Client: The target is a DUF2799 domain-containing protein. What are the two starting sequences?

Consultant: Target sequence: MRASVMLLPLLALTACATPRERCVNQANSEVRVINSLITQTQGNLTRGYALAEQQEVRVLRRSCEGTNADGSTFRFPCEETETFTRNVPVAIDLNAEQAKLESLQDRLALEQRRAQTATRQCIAQYPE
Starting binder, a 63-residue minibinder: QSLLEQVKDIKDEVLMALWSLRGAVWKRNRKEGSEKLTEALEKIKEIIDDFEEFADEIIEILQ

In silico complex, binder last:
């Protein structure tokens, strides 16, 4: 009966990222970056244009609160500046974008092989 | 939404439609024909940009 209570704290201690898990995550970091770029490039080719984030500023008309000398409050019209992000269409060179996709796919194949080798090294370095 | 923001939204919608059309033509014919379509669309974009500048000037004068 008391043995079951002691096992719960030991399981909680194993919930943290181990040195092997950190090693494997690092080994696959470039593959994740390349996959993200492939997804973005495929989206651009499907749409026929790219998307870019553009930060813009707008003035918002709000109701603000002030305090009279006697401690009472009142409301008045006021203006506030807000920044926001919008996605705007950007022209692309479709032939260059296609060549970029093909280059990224070739790079992915190489980096996947490198990640497999690095992962095996992680497992050898940190046996679990 | 301000009038300038509405003009920018319309500009973006027109550009998305035109560039989507260029993409569809490019997918069908990846050769020389796409260059002439690209040149025509760049000219249309210049006209849209000029209209945006004109609208901004008019809004500034009225304010």
């Amino acid at each position: 009966m008391r043995a079951s209570v002691m096992l719960l704290p030991l399981l909680a201690l194993t919930a943290c990222a181990t040195p092997r898990e950190r090693c494997v995550n690092q080994a696959n970091s470039e593959v994740r970056v390349i996959n993200s770029l492939i997804t973005q490039t495929q989206g651009n080719l499907t749409r026929g244009y790219a998307l870019a984030e553009q930060q813009e500023v707008r003035v918002l008309r709000r109701s603000c609160e002030g305090t009279n000398a006697d401690g009472s409050t009142f409301r008045f019209p006021c203006e506030e500046t807000e920044t926001f992000t919008r996605n705007v269409p950007v022209a692309i060179d479709l032939n260059a974008e296609q060549a970029k996709l093909e280059s990224l796919q070739d790079r992915l194949a190489l980096e996947q092989r490198r990640a497999q080798t690095a992962t095996r090294q992680c497992i050898a370095q940190y046996p679990e | 939404q301000s009038l300038l923001e509405q003009v920018k939204d319309i500009k973006d919608e027109v550009l998305m439609a035109l560039w989507s059309l260029r993409g569809a033509v490019w997918k069908r014919n990846r050769k020389e024909g796409s260059e002439k379509l690209t040149e025509a669309l760049e000219k249309i974009k210049e006209i849209i940009d000029d209209f945006e500048e004109f609208a901004d000037e008019i809004i500034e004068i009225l304010q």
Every structure and every binding outcome discussed here is computed; none has been measured.

Client: Tell me whether the W26M variant gains or loses affinity for the target.

Consultant: It is predicted to lose affinity, by a large margin, so the starting design remains the best design so far. W26 sits on the binder's helix 1, where it packs against the target's L45, L94 and Q98 and hydrogen-bonds to N95. With methionine, the model no longer settles on a reliable pose. A likely reason is that methionine is greasy but has neither the broad ring nor the hydrogen-bonding group.

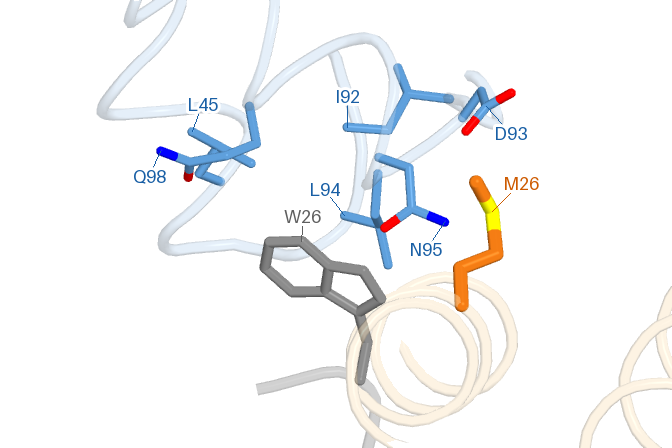
Close-up of W26M laid onto the earlier design's pose, with the old side chain in gray, the new one in orange and the target's L45, I92, D93, L94, N95 and Q98 in blue. Dashes in these pictures mark polar contacts in a single prediction; the discussion ignores those that don't recur across predictions.

Client: Relative to the best design so far, is the L15I/W26Y variant a tighter or a looser binder?

Consultant: Looser, and by a lot, according to the predictions; neither change is kept. L15, also on helix 1, makes only slight contact with the target's P89, while W26 has the larger role just described. No trustworthy pose emerges for the pair. Tyrosine is aromatic and polar but smaller than tryptophan, which may leave the site underfilled, though L15I could share the blame.

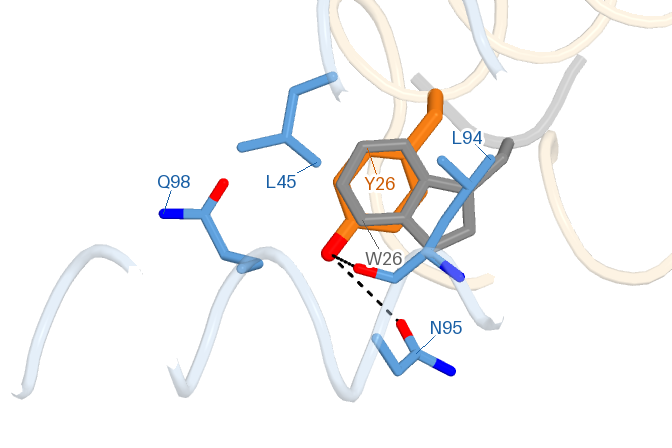
Close-up of W26Y with the target's L45, L94, N95 and Q98.

Client: Is K8Y/W26F harmful or helpful?

Consultant: Harmful, apparently, with a large predicted loss, so the starting design still leads. K8, near the start of helix 1, forms a salt bridge with the target's E56; tyrosine has no positive charge to offer there. Phenylalanine at 26 keeps an aromatic ring but loses the hydrogen-bonding group. Either change could contribute to the loss, and the variant's pose is too uncertain to show which matters more.

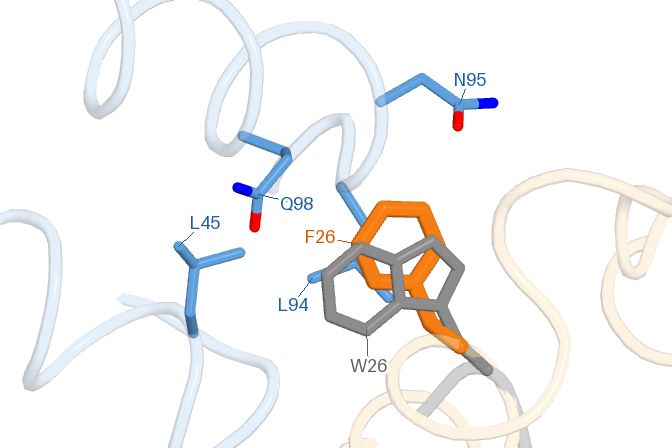
Close-up of W26F with the target's L45, L94, N95 and Q98.

Client: Had the designers chosen W19Y/T38D, would the binder have held onto the target more firmly?

Consultant: No, about as firmly as before, the model suggests, and the starting design stays in place. W19, midway along helix 1, packs on the target's Y49, P89, V90 and A91, and tyrosine touches the same four residues. One aromatic ring probably stands in for the other. T38 is on helix 2 and has no steady target contact, either as threonine or as aspartate.

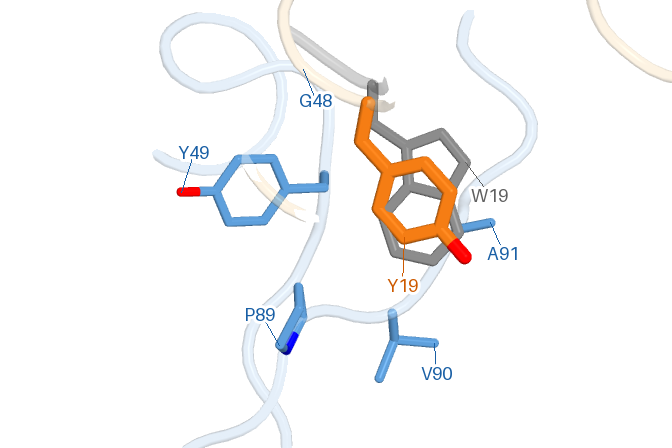
Close-up of W19Y with the target's G48, Y49, P89, V90 and A91.

Client: Could you advise me whether D9K/K27L weakens or strengthens the binder's grip on the target?

Consultant: It weakens it greatly, by prediction, and the variant is dropped. D9 forms a salt bridge with the target's R86, so lysine would put positive charge beside positive charge. K27, further along helix 1, uses its side chain to hydrogen-bond to the backbone of L45 and T46, which leucine cannot do. Both changes look costly, but with no dependable pose their effects can't be separated.

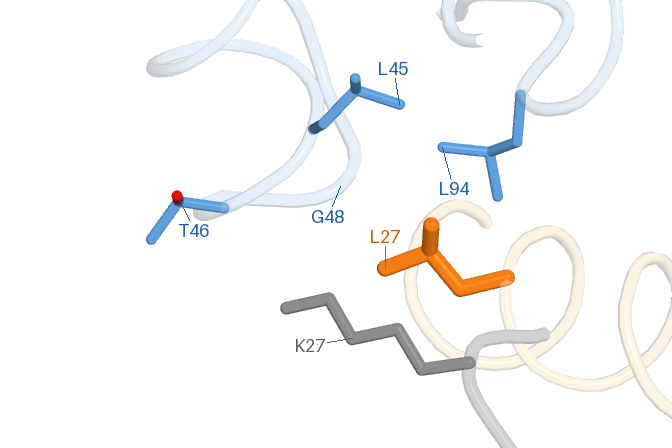
Close-up of K27L laid onto the earlier design's pose, with the target's L45, T46, G48 and L94.

Client: Tell me what D12V does to affinity for the target.

Consultant: It leaves it essentially unchanged, as predicted, so the starting design is retained. D12 pairs with the target's R86 and packs on P89; valine only grazes R86, N87, V88 and P89. Elsewhere, K27 gains packing on T46, while W19 loses V90 and S20 loses its hydrogen bond to the backbone of R47. The steady score despite these losses suggests that D12's salt bridge adds little by itself, perhaps because D9 also pairs with R86.

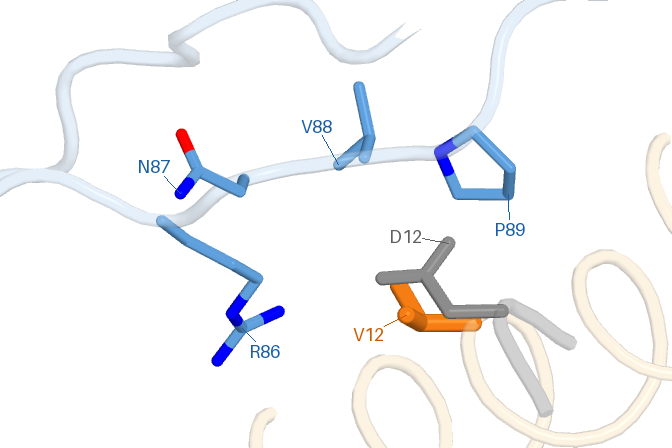
Close-up of D12V with the target's R86, N87, V88 and P89.

Client: Does the D12T/R30S variant gain or lose affinity?

Consultant: It is expected to lose affinity, plainly though not drastically, and the starting design stays ahead. Threonine still packs on the target's P89 and hydrogen-bonds to R86, but it has no charge for a salt bridge. R30, late in helix 1, only brushes Q98, and serine has no steady contact at all. K8 also loses its salt bridge with E56. The pair can't be untangled, but less charge pairing overall may be part of the cause.

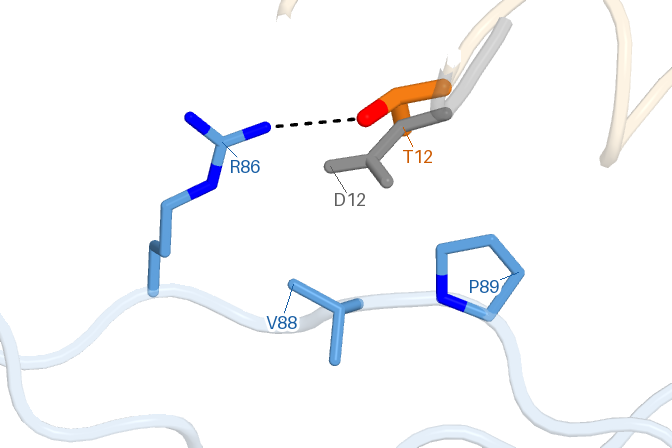
Close-up of D12T with the target's R86, V88 and P89.

Client: Is the R22A variant a tighter or a looser binder than the best design so far?

Consultant: Looser, with a large predicted drop; arginine stays. R22 lies on helix 1 between W19 and W26, and its side chain hydrogen-bonds to the backbone of the target's I92. Alanine is too short and has no polar group to replace that bond, which probably explains why the model loses confidence in how the binder docks.

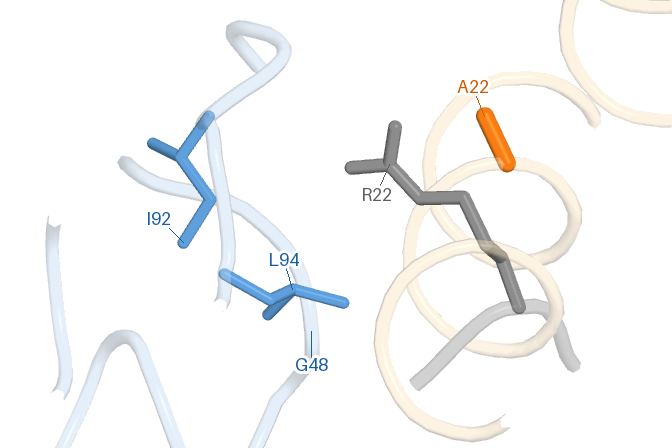
Close-up of R22A laid onto the earlier design's pose, with the target's G48, I92 and L94.

Client: Is E5K/K27Q harmful or helpful?

Consultant: Harmful, apparently, and strongly so in the predictions; neither change is carried forward. E5, near the start of helix 1, lightly touches the target's R58 and F84, and lysine would bring a positive charge towards R58. At 27, glutamine can still hydrogen-bond, but it is shorter than lysine and uncharged. The binding pose is unclear, so the fault can't be assigned to one change.

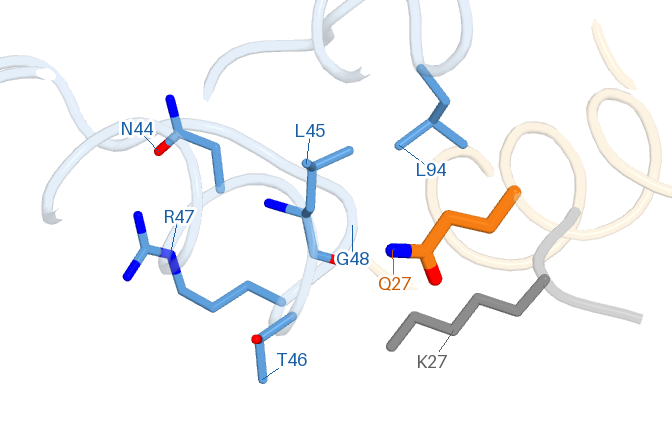
Close-up of K27Q laid onto the earlier design's pose, with the target's N44, L45, T46, R47, G48 and L94.

Client: Had V7A/E39K been chosen, would the binder have held on more firmly?

Consultant: Yes, far more firmly, by prediction, and this variant becomes the best design so far. Yet neither position, 7 on helix 1 or 39 on helix 2, steadily touches the target before or after the change. Elsewhere, R30 gains a salt bridge with the target's E102, while K8 loses its own with E56. That exchange doesn't explain so large a gain, and the credit can't be divided between the two changes.

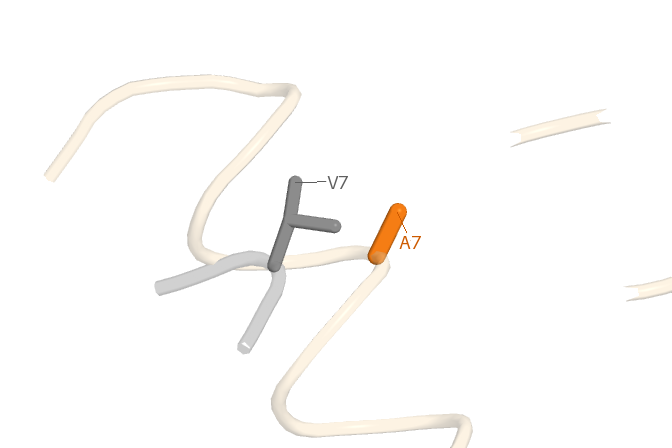
Close-up of V7A, with no target residue close enough to be drawn.

Client: Starting now from the V7A/E39K design, does R30K weaken or strengthen the grip?

Consultant: It weakens it severely, the model predicts, so R30 is kept. In this design R30 packs on the target's Q98 and forms a salt bridge with E102. Lysine keeps the positive charge, so charge alone can't account for the fall. Its slimmer end may pack less well, but without a dependable pose the contacts leave the result largely unexplained.

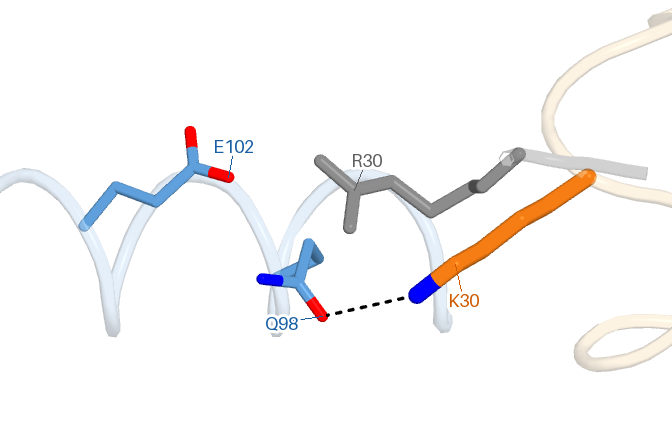
Close-up of R30K with the target's Q98 and E102.

Client: What does M16L do to affinity for the target?

Consultant: It lowers it sharply, according to the predictions, and M16 remains. This helix 1 residue packs on the target's Y49 and P89. Leucine is just as greasy, so the loss isn't about polarity; its branched, less flexible shape may simply fit worse. The model gives no settled pose that would confirm this.

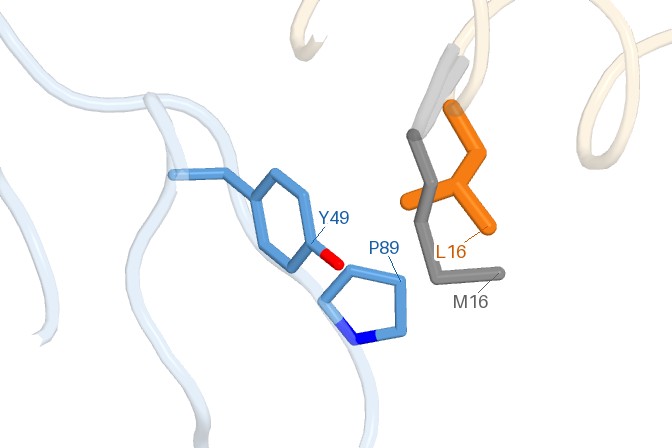
Close-up of M16L with the target's Y49 and P89.

Client: Does the R30H variant gain or lose affinity?

Consultant: Neither; predicted affinity is about the same, and the V7A/E39K design stays the reference. Histidine has no steady contact with the target, so the packing on Q98 and the salt bridge with E102 both disappear. Those contacts therefore seem to contribute little on their own, which makes the poor result for R30K harder to explain.

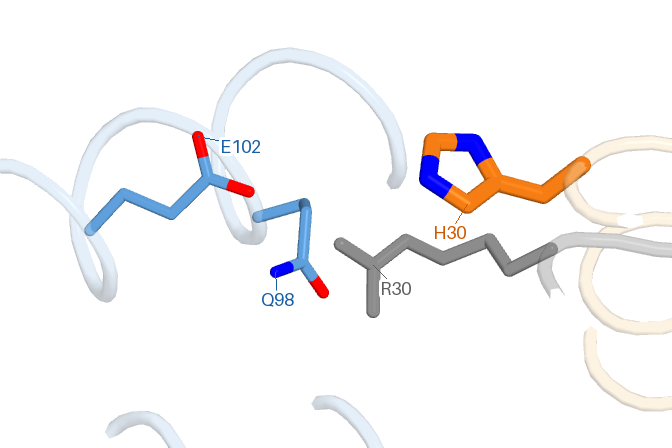
Close-up of R30H with the target's Q98 and E102.

Client: Is R22F/R30Q a tighter or a looser binder?

Consultant: Looser, and by a wide predicted margin; both arginines stay. In the current design R22 packs on the target's L94 as well as hydrogen-bonding to the backbone of I92. Phenylalanine could pack but can't form that bond. Glutamine at 30 is polar but uncharged. The loss at 22 is a plausible cause, though the pairing and the unreliable pose leave doubt.

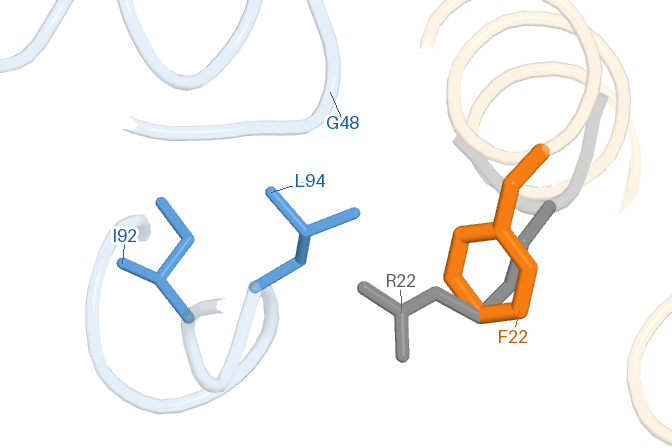
Close-up of R22F with the target's G48, I92 and L94.

Client: Is W19L harmful or helpful?

Consultant: Helpful, apparently: the prediction is plainly better, and W19L joins V7A/E39K in the best design so far. Leucine packs on the target's Y49 and A91 but gives up P89 and V90. L15 now packs on P89, while R22 loses its packing on L94. The smaller side chain may let neighbouring L15 share the surface, though the contact count alone wouldn't predict a gain.

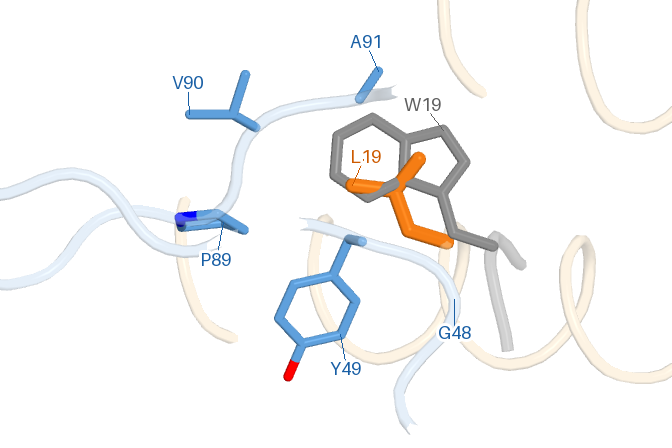
Close-up of W19L with the target's G48, Y49, P89, V90 and A91.

Client: Had W26R been chosen on top of that, would the binder have held on more firmly?

Consultant: No, much less firmly, by prediction, so W26 stays. Arginine is long and can hydrogen-bond, but it replaces an aromatic surface with a charged group beside the target's L45 and L94. That is probably a poor exchange in a partly greasy site, and the model again finds no convincing pose.

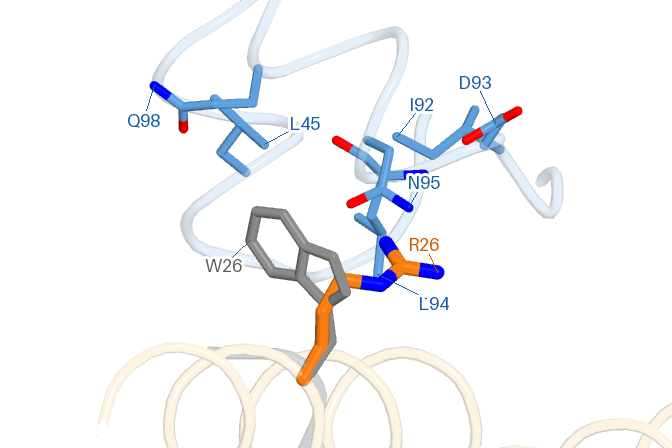
Close-up of W26R laid onto the earlier design's pose, with the target's L45, I92, D93, L94, N95 and Q98.

Client: Does R22W weaken or strengthen the grip?

Consultant: It weakens it, the predictions say, clearly but not catastrophically, and R22 is kept. Tryptophan packs on the target's A91 and L94 but loses the hydrogen bond to the backbone of I92. Around it, L19 gains P89, K27 gains T46 and R30 gains a hydrogen bond to Q98, while L15 loses P89. Extra packing apparently doesn't make up for the lost polar contact.

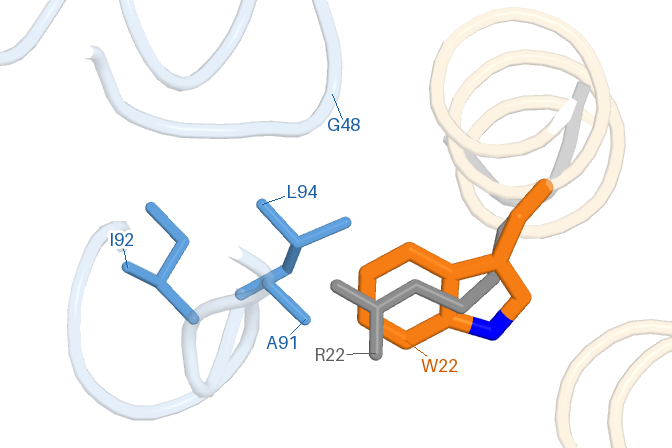
Close-up of R22W with the target's G48, A91, I92 and L94.

Client: And what does M16F do to affinity?

Consultant: It lowers it steeply, in the model's estimate, and is not adopted. Phenylalanine is greasy like methionine but bulkier and more rigid, so it may not fit against the target's Y49 and P89. No reliable pose is available to check that.

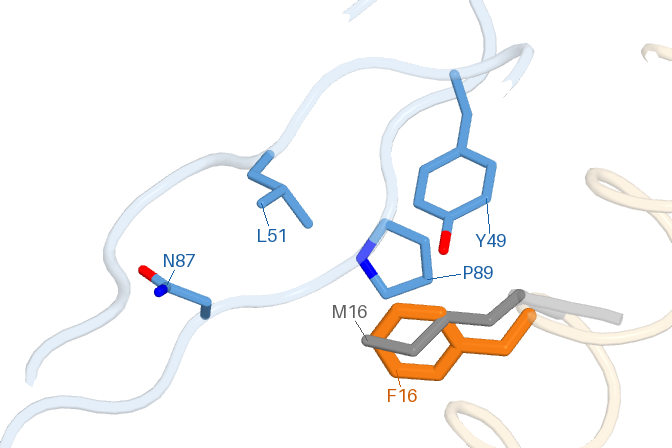
Close-up of M16F with the target's Y49, L51, N87 and P89.

Client: Which design finishes as the best overall?

Consultant: The one carrying V7A/E39K and W19L, predicted to bind far better than the starting design.
Final binder: QSLLEQAKDIKDEVLMALLSLRGAVWKRNRKEGSEKLTKALEKIKEIIDDFEEFADEIIEILQ

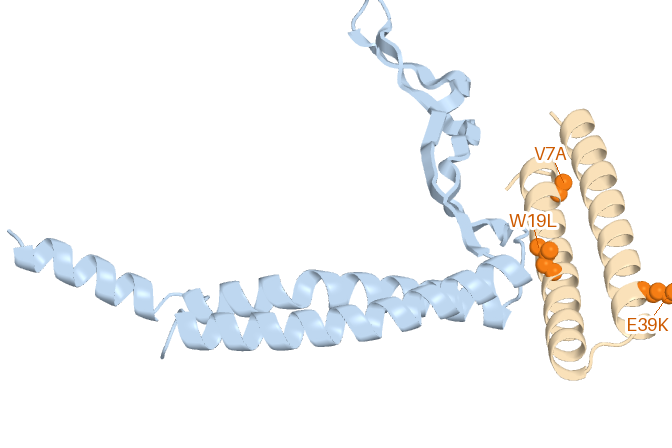
The whole final complex, with the target in pale blue, the binder in pale orange and the side chains that differ from the start as orange spheres.

Client: What, then, does this target want from a binder?

Consultant: The predictions favor one helix carrying most of the interface. Position 26 wants tryptophan, for packing on the target's L45, L94 and Q98 plus a hydrogen bond to N95; all four substitutes fare far worse, two of them in pairs. Position 16 wants methionine against Y49 and P89, since leucine and phenylalanine both fail. Position 22 wants arginine, whose side chain reaches the backbone of I92; alanine and tryptophan lose affinity, as does phenylalanine in a pair.

Position 19 is more forgiving: leucine improves on tryptophan, and tyrosine, tested with T38D, matches it. Position 30 accepts arginine or histidine but not lysine, for reasons the contacts don't reveal.

Charge should complement the target: acid towards R86, base towards E56. D9, K8 and K27 are sensible to keep, but their changes were tested only in pairs. D12 can become valine at little predicted cost. Avoid trimming or swapping the side chains at 16, 22 and 26, and don't ignore positions away from the interface: V7A/E39K brings a large predicted gain without touching the target.